Designing a nanobody against TusC

The target is sulfurtransferase complex subunit TusC from Moraxellaceae, possibly a single domain of it: MVKSILVIFSQGAGTGQTLLEALSATMVLATFGLNVKVCLLNEAISLLQAPIRSSTPDYQQPFKSAYAMLESFEFYDLLPIWVCQNQQAQLQHFSSSIEHELVDLDPALLSQFDQVLYW

The starting binder is a 121-residue nanobody: EVQLVESGGGLVQPGGSLRLSCAASGRTSDALAYGWFRQAPGKGRELVASILGEGSITYYPDSVEGRFTISRDNAKRMVYLQMNSLRAEDTAVYYCAAIVFDEDEGLEYYWGQGTQVTVSS

Modelled complex:
């Protein structure tokens, strides 16, 4: 039976290298043939906002790299990304090319996965 | 840009142990993860262990969890696979892989040449 994994991100790009490690781990798990689903909570929904091209100074490499990794998700069957329904209002102001959908992240939904990783 | 050389394979009896080594060279700072994969005759290549980032995240499929342990020594640029409680079904060619992210091409795998592990009485 193929293992199903829910990966939850709750922190924004301000976590820097830890965020990039978690995003890369998610993509690597997906290439192993696992059923991987990604959910963004709290500050992490800001990852869906496309960066402004002229505002990418060198020290913000984690922001640029993180969005580039999210753009790659379509090639690893990681889309759509889940966002909690209670953050719909915040999400409406984002400009994003990354496919996402709203969910109610409750215990019944979580129990459908063999493993939940909170990153 | 990453070169990998495996060693440590061989013949071992069921229940025995082996430790595989993978020497990494080249631009190893570009690697997001290392993994050990195996390929038995007539089967596809399958993951048996991965270690991500600087070693804080490891993953094992159910078939080897509790028996295999991946580790790395960043200073020596080595990745290891400790295999315990070996079974006949673990017989395969084992490959070390380095996984690099490229913004233009996505995840790229670099592979070693493989080392044979044979579990037979």
């Amino acid at each position: 039976m193929v293992k199903s994994i829910l990966v939850i991100f709750s922190q924004g790009a301000g976590t820097g290298q830890t965020l990039l490690e978690a995003l890369s781990a998610t993509m690597v798990l997906a290439t192993f043939g696992l059923n991987v689903k990604v959910c963004l909570l709290n500050e992490a929904i800001s990852l869906l906002q496309a960066p402004i091209r002229s505002s990418t100074p060198d020290y913000q490499q984690p922001f640029k790299s993180a969005y580039a990794m999210l753009e790659s998700f379509e090639f690893y069957d990681l889309l759509p990304i889940w966002v909690c329904q209670n953050q719909q209002a915040q999400l409406q102001h984002f400009s994003s090319s990354i496919e996402h959908e709203l969910v109610d992240l409750d215990p019944a939904l979580l129990s459908q996965f063999d493993q939940v990783l909170y990153w | 840009e990453v070169q990998l050389v495996e060693s440590g394979g061989g013949l071992v009896q069921p229940g025995g142990s082996l430790r595989l080594s993978c020497a990494a060279s080249g631009r190893t700072s570009d690697a997001l993860a290392y993994g050990w994969f195996r390929q038995a005759p007539g089967k596809g290549r399958e993951l048996v262990a991965s270690i991500l980032g600087e070693g804080s995240i490891t993953y094992y499929p159910d078939s080897v969890e509790g028996r295999f342990t991946i580790s790395r020594d960043n200073a020596k640029r080595m990745v290891y696979l400790q295999m315990n409680s070996l079974r006949a079904e673990d017989t395969a060619v084992y490959y070390c892989a380095a996984i690099v992210f490229d913004e233009d091409e996505g995840l790229e795998y670099y592979w070693g040449q493989g080392t044979q592990v044979t579990v037979s009485s």

The site is largely hydrophobic, combining a helical surface (target E21 to F32, M69 and Y76) with strand residues such as I5, L117 and W119 and the loop residue K3. Numbering is sequential along each chain and follows no antibody scheme. Every structure and binding outcome here is computed, not measured.

Each mutant is built on and compared with the reference, the leading design at that point. All swaps are in the binder.

Q: What does L52W+I99Y do? Binder L52, in CDR2, touches target A25 and V28, and I99, in CDR3, also meets V28.

A: The predicted effect is negative, and the mutant has no reliable docked structure. The larger rings may crowd the helix, but neither can be singled out.

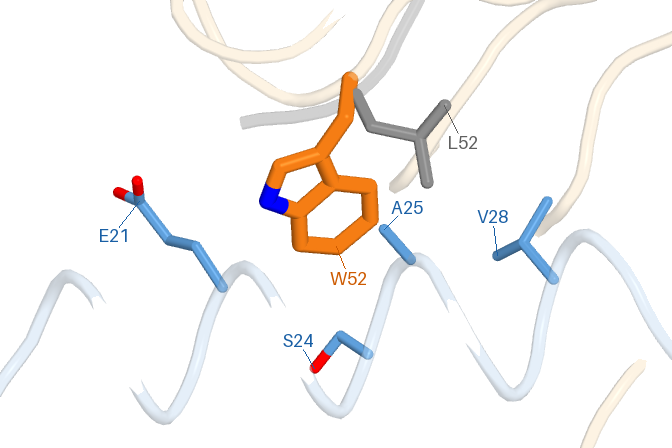
L52W near target E21, S24, A25 and V28, with the old side chain gray, the new one orange and target residues blue. Each close-up shows one of several predicted models, with close polar atoms joined by dashes; some don't hold up in repeat predictions, and the text doesn't count them.

Q: How does Y59L+F101E fare? Y59, in CDR2, rests against target I5, L29 and L34, and F101, in CDR3, against M27 and M69.

A: It is computed to be unfavorable, with the binder's placement uncertain. A charge beside the two methionines could be costly, as could losing the tyrosine ring.

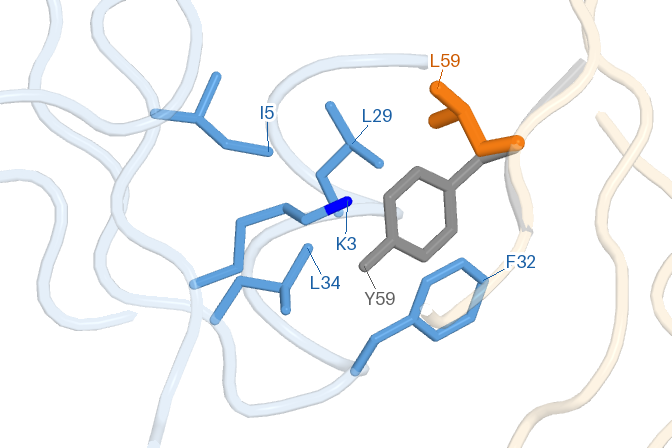
Y59L overlaid on the earlier pose, with target K3, I5, L29, F32 and L34.

Q: What about I57T+L107F? I57, in CDR2, contacts target W119. L107, in CDR3, covers M27, V28 and Y76, and its backbone hydrogen-bonds to Y76.

A: The pair has a negative predicted effect. No dependable complex emerges, so the cause stays open.

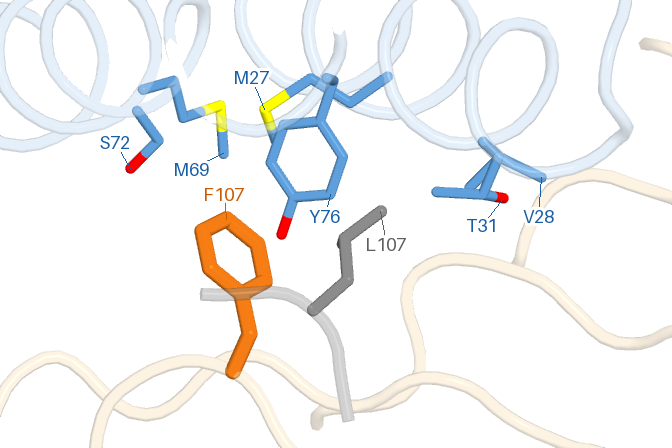
L107F overlaid on the earlier pose, near target M27, V28, T31 and Y76.

Q: What follows from L52K+G106S? L52 lies against target A25 and V28, while G106, in CDR3, only grazes Y76.

A: The change is computed to be unfavorable, and the docking is uncertain. Lysine may suit this nonpolar spot poorly, or the loop may need glycine's flexibility.

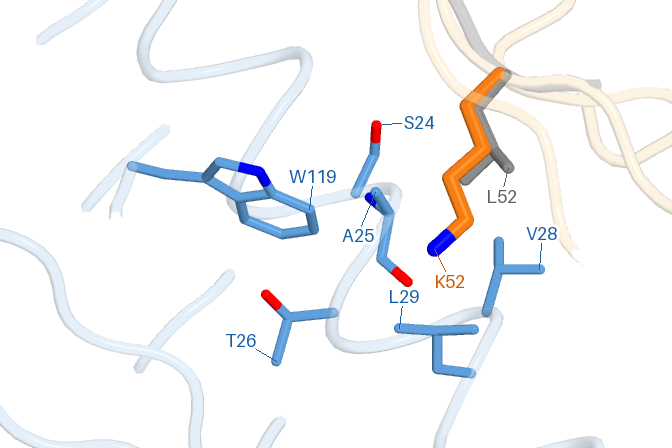
L52K overlaid on the earlier pose, near target A25, V28, L29 and W119.

Q: How does L52W+G106I compare, with larger hydrophobic groups at those same positions by target A25, V28 and Y76?

A: The predicted effect is negative, without a trustworthy pose. L52W is shared with an earlier unfavorable mutant, which casts suspicion on it, though it is never tested alone.

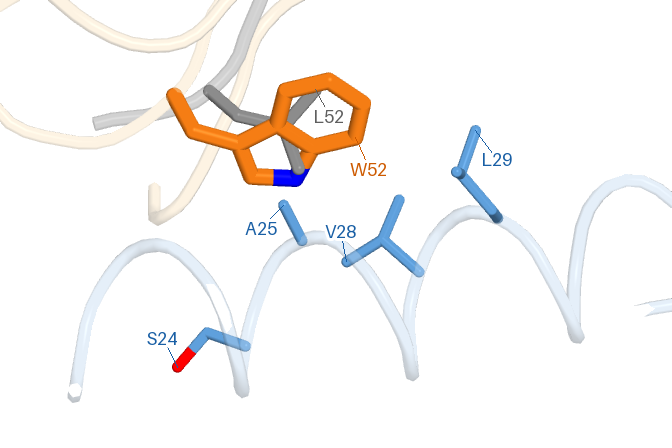
L52W beside target S24, A25, V28 and L29.

Q: What happens with L107K+Y109F? L107 contacts target M27, V28 and Y76, and Y109, in CDR3, hydrogen-bonds to T31.

A: This mutant is computed to be unfavorable and cannot be placed reliably. It removes a hydroxyl and brings charge to a hydrophobic patch, and either might matter.

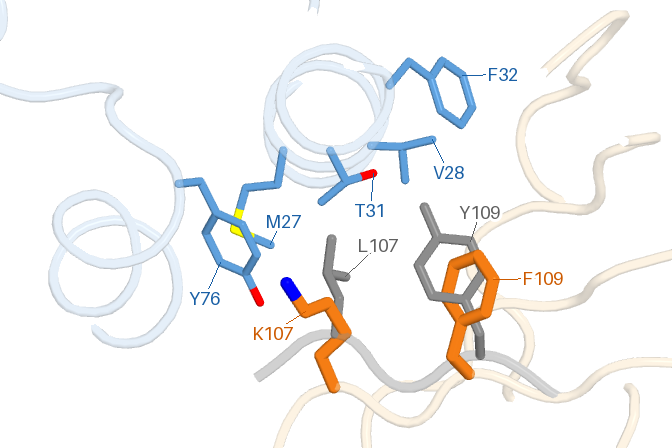
L107K+Y109F overlaid on the earlier pose, with target M27, V28, T31, F32 and Y76.

Q: What does L32D do? Binder L32, in CDR1, leans on target S24.

A: The predicted effect is positive, and this mutant becomes the reference. D32 keeps the contact and adds a hydrogen bond to S24, probably a better match for a serine hydroxyl. Target L29 now meets binder L52 instead of Y59, and binder E54 comes near the similarly charged target E21.

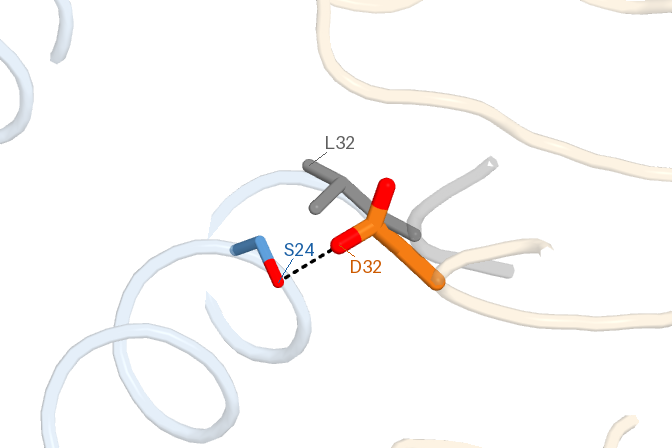
L32D next to target S24.

Q: How does F101I+L107V turn out? F101 sits against target M27 and M69, and L107 against M27, V28 and Y76.

A: It is computed to be strongly unfavorable, with no credible docked model. Shrinking both side chains may leave this patch poorly covered.

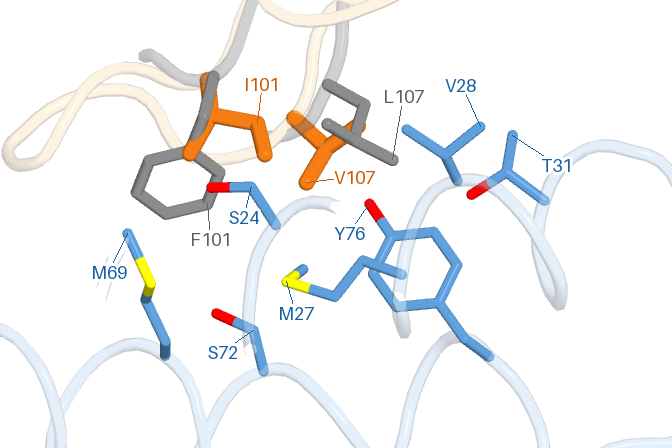
F101I+L107V near target M27, V28, M69 and Y76.

Q: What comes of E54R+Y59I? E54, in CDR2, touches target E21, negative against negative, and Y59 touches K3 and L34.

A: The predicted effect is neutral, so the reference stands. R54 hardly reaches E21, I59 meets L29, and the backbone of binder Y60 bonds to K3. Binder Y109 gains target F32, while D32 loses some contact with S24. These shifts may cancel out.

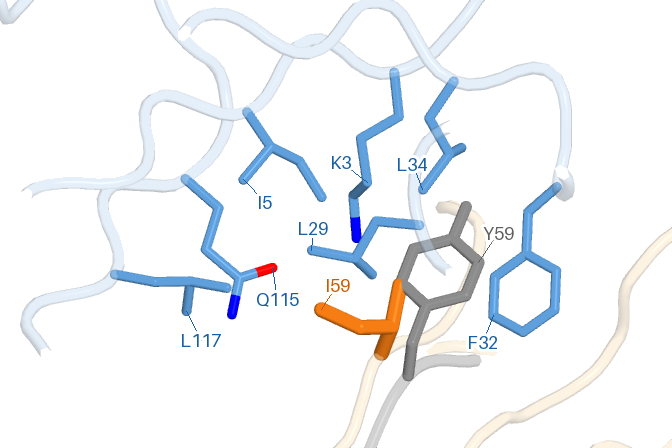
Y59I with target K3, I5, L29 and L34.

Q: And E54Q+G106W? E54 is close to target E21, and G106 brushes Y76.

A: The predicted effect is strongly negative, and the pose is unresolved. Since E54 could be replaced in the previous mutant, the bulky tryptophan is the likelier cause, though this is unproven.

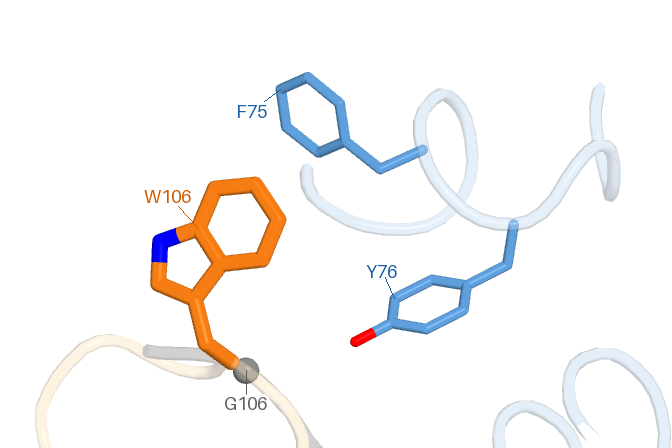
G106W near target F75 and Y76.

Q: What does G53F+Y59P do? G53, in CDR2, has no consistent target contact, and Y59 lies against target K3 and L34.

A: The pair is computed to be strongly favorable and joins L32D in the reference. F53 nestles among E21, A22, A25 and W119, while P59 meets K3, I5 and Q115. Binder L52 moves from A25 and V28 toward W119, and E54 hydrogen-bonds to W119. Meanwhile, binder D30 nears the like charge of E21, and D32 loses some contact with S24.

The ring plausibly fills space above the small alanines, and proline may shape the binder's backbone to suit the strands. Their shares of the gain cannot be separated.

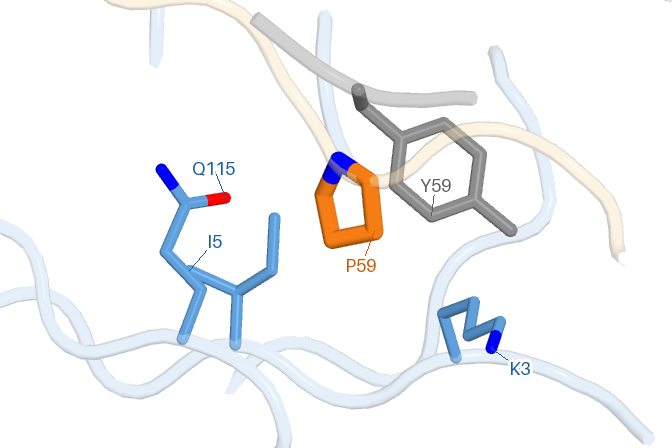
Y59P with target K3, I5 and Q115, the old binder overlaid on the new pose.

Q: How does F53M+Y109L fare? F53 contacts target E21, A22, A25 and W119. Y109 touches T31 and F32 and hydrogen-bonds to T31.

A: A large negative effect is predicted, with no convincing placement. Two flat rings and a hydroxyl disappear together, and any of these losses could contribute.

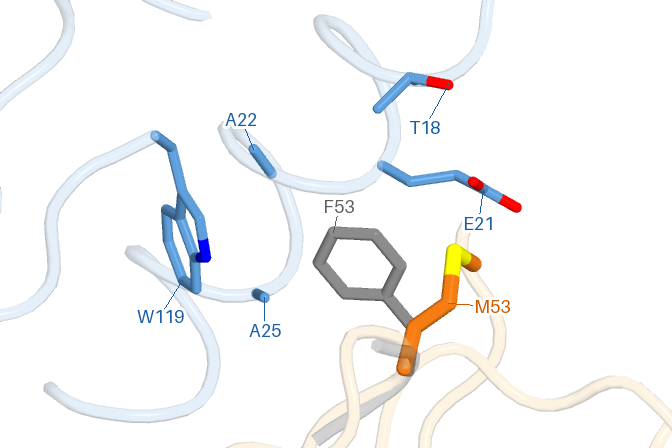
F53M overlaid on the earlier pose, near target E21, A22, A25 and W119.

Q: What does F101W do? F101 now rests on target S24, M27 and M69.

A: The computed effect is neutral, and the swap is not kept. W101 touches the same residues, suggesting that the larger ring fits but adds little alone.

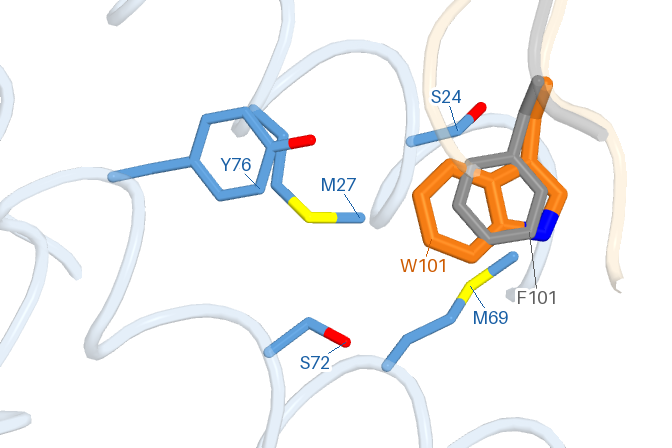
F101W near target S24, M27, M69 and Y76.

Q: What about L52I? L52 now sits against target L29 and W119.

A: It is computed to be strongly unfavorable. I52 keeps W119 but loses L29, and although binder D30 moves away from E21, that does not compensate. Isoleucine branches closer to the backbone, so shape probably matters here as well as hydrophobicity.

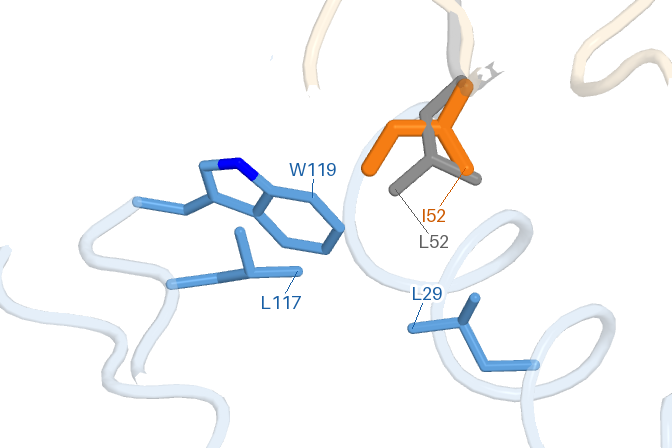
L52I with target L29, L117 and W119.

Q: What follows from E54L+F101Y? E54 touches and hydrogen-bonds to target W119, and F101 contacts S24, M27 and M69.

A: The predicted effect is strongly negative. Y101 keeps the same neighbors, but L54 has no lasting contact, and binder F53 also loses W119. The weakened hold on W119 is a plausible cause, though the tyrosine hydroxyl cannot be cleared.

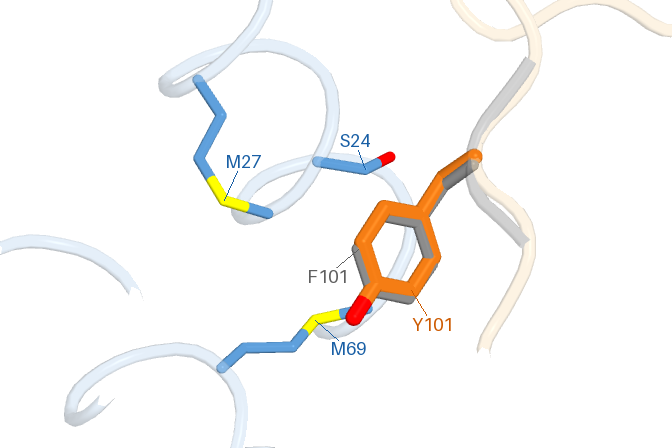
F101Y beside target S24, M27 and M69.

Q: How does F101W+L107T compare? F101 touches target S24, M27 and M69, and L107 touches M27, V28 and Y76.

A: The mutant is computed to be favorable, and both swaps enter the reference. W101 adds contact and a hydrogen bond with Y76. T107 meets T31 and bonds to Y76 through both backbone and side chain. Binder D32 settles against S24, A25 and V28, while binder F37 leaves target F32.

Because F101W alone was neutral, L107T appears to make the difference, perhaps by bonding to Y76 and making room for the tryptophan.

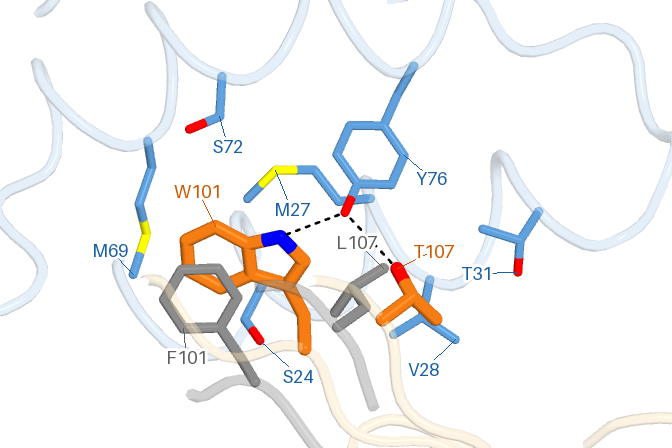
F101W+L107T with target S24, M27, T31, M69 and Y76.

Q: What does S56D do? S56, in CDR2, lightly brushes target L117.

A: Its predicted effect is negative. D56 contacts L117 and hydrogen-bonds to W119, and binder T58 gains L29, but E54 loses its hold on W119. The new bond seems merely to replace the old one while putting charge beside a leucine.

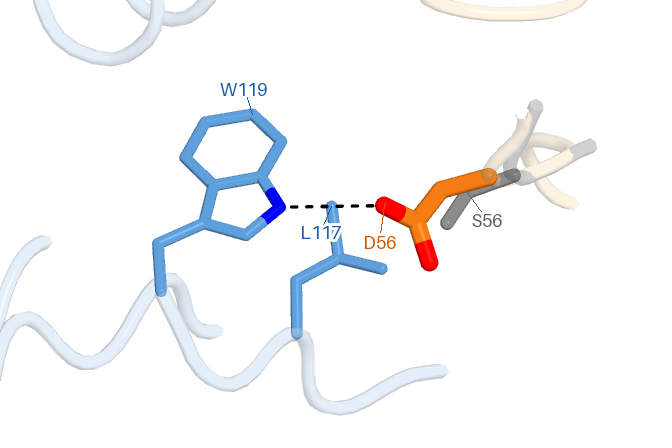
S56D near target L117 and W119.

Q: What happens with S50G+Y109F? S50, in CDR2, touches target F32. Y109 touches T31 and F32 and hydrogen-bonds to T31.

A: The pair is computed to be strongly unfavorable. G50 scarcely reaches F32, and F109 retains only a nonpolar contact with T31. Binder F37 and T58 move onto F32, but the contacts of D32 with A25, T58 with I5 and Y60 with K3 vanish. Either swap could have unsettled the fit.

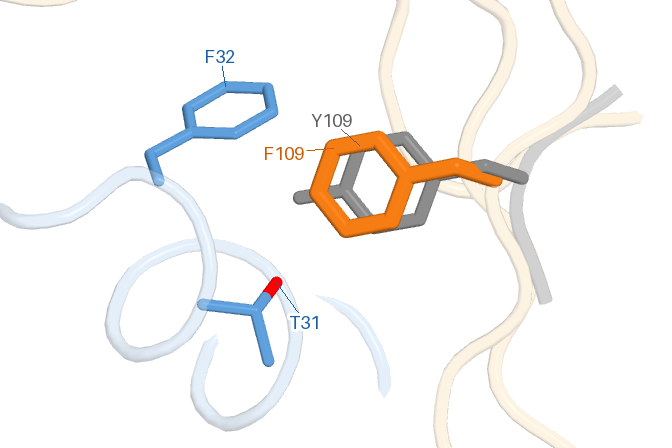
Y109F beside target T31 and F32.

The best design overall carries L32D+G53F+Y59P+F101W+L107T. It is predicted to bind far better than the start, with a confidently modelled interface.

Its sequence is: EVQLVESGGGLVQPGGSLRLSCAASGRTSDADAYGWFRQAPGKGRELVASILFEGSITPYPDSVEGRFTISRDNAKRMVYLQMNSLRAEDTAVYYCAAIVWDEDEGTEYYWGQGTQVTVSS

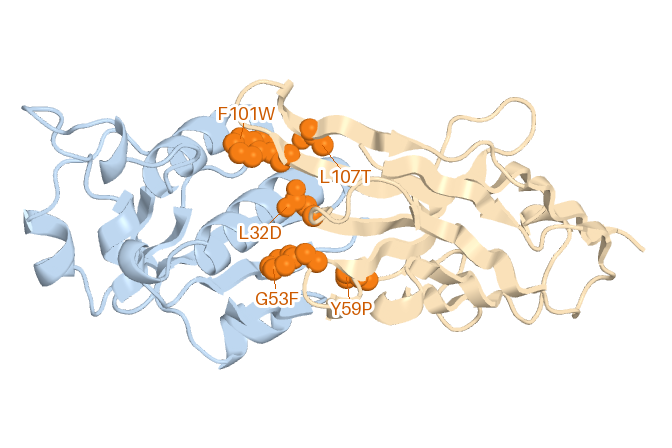
The final complex, target pale blue and binder pale orange, with side chains that differ from the start as orange spheres.

Against this target, the predictions favor hydrophobic cover edged with hydrogen bonds. In CDR1, aspartate at binder 32 suits target S24. In CDR2, they favor leucine at 52 against L29 and W119, phenylalanine at 53 over A22 and A25, glutamate at 54 bonding to W119, and proline at 59 near I5 and Q115. Binder D62 and E65 form modelled salt bridges with target K3.

In CDR3, they favor tryptophan at 101 over M27 and M69 together with threonine at 107, both bonding to Y76. Tyrosine at 109 bonds to T31 and joins binder S50 and I99 around target F32.

The predictions argue directly against isoleucine at 52 and aspartate at 56. On the weaker evidence of paired swaps, they also discourage bulk or charge at 52, replacing G106, nonaromatic residues at 101 and removing the hydroxyl of Y109.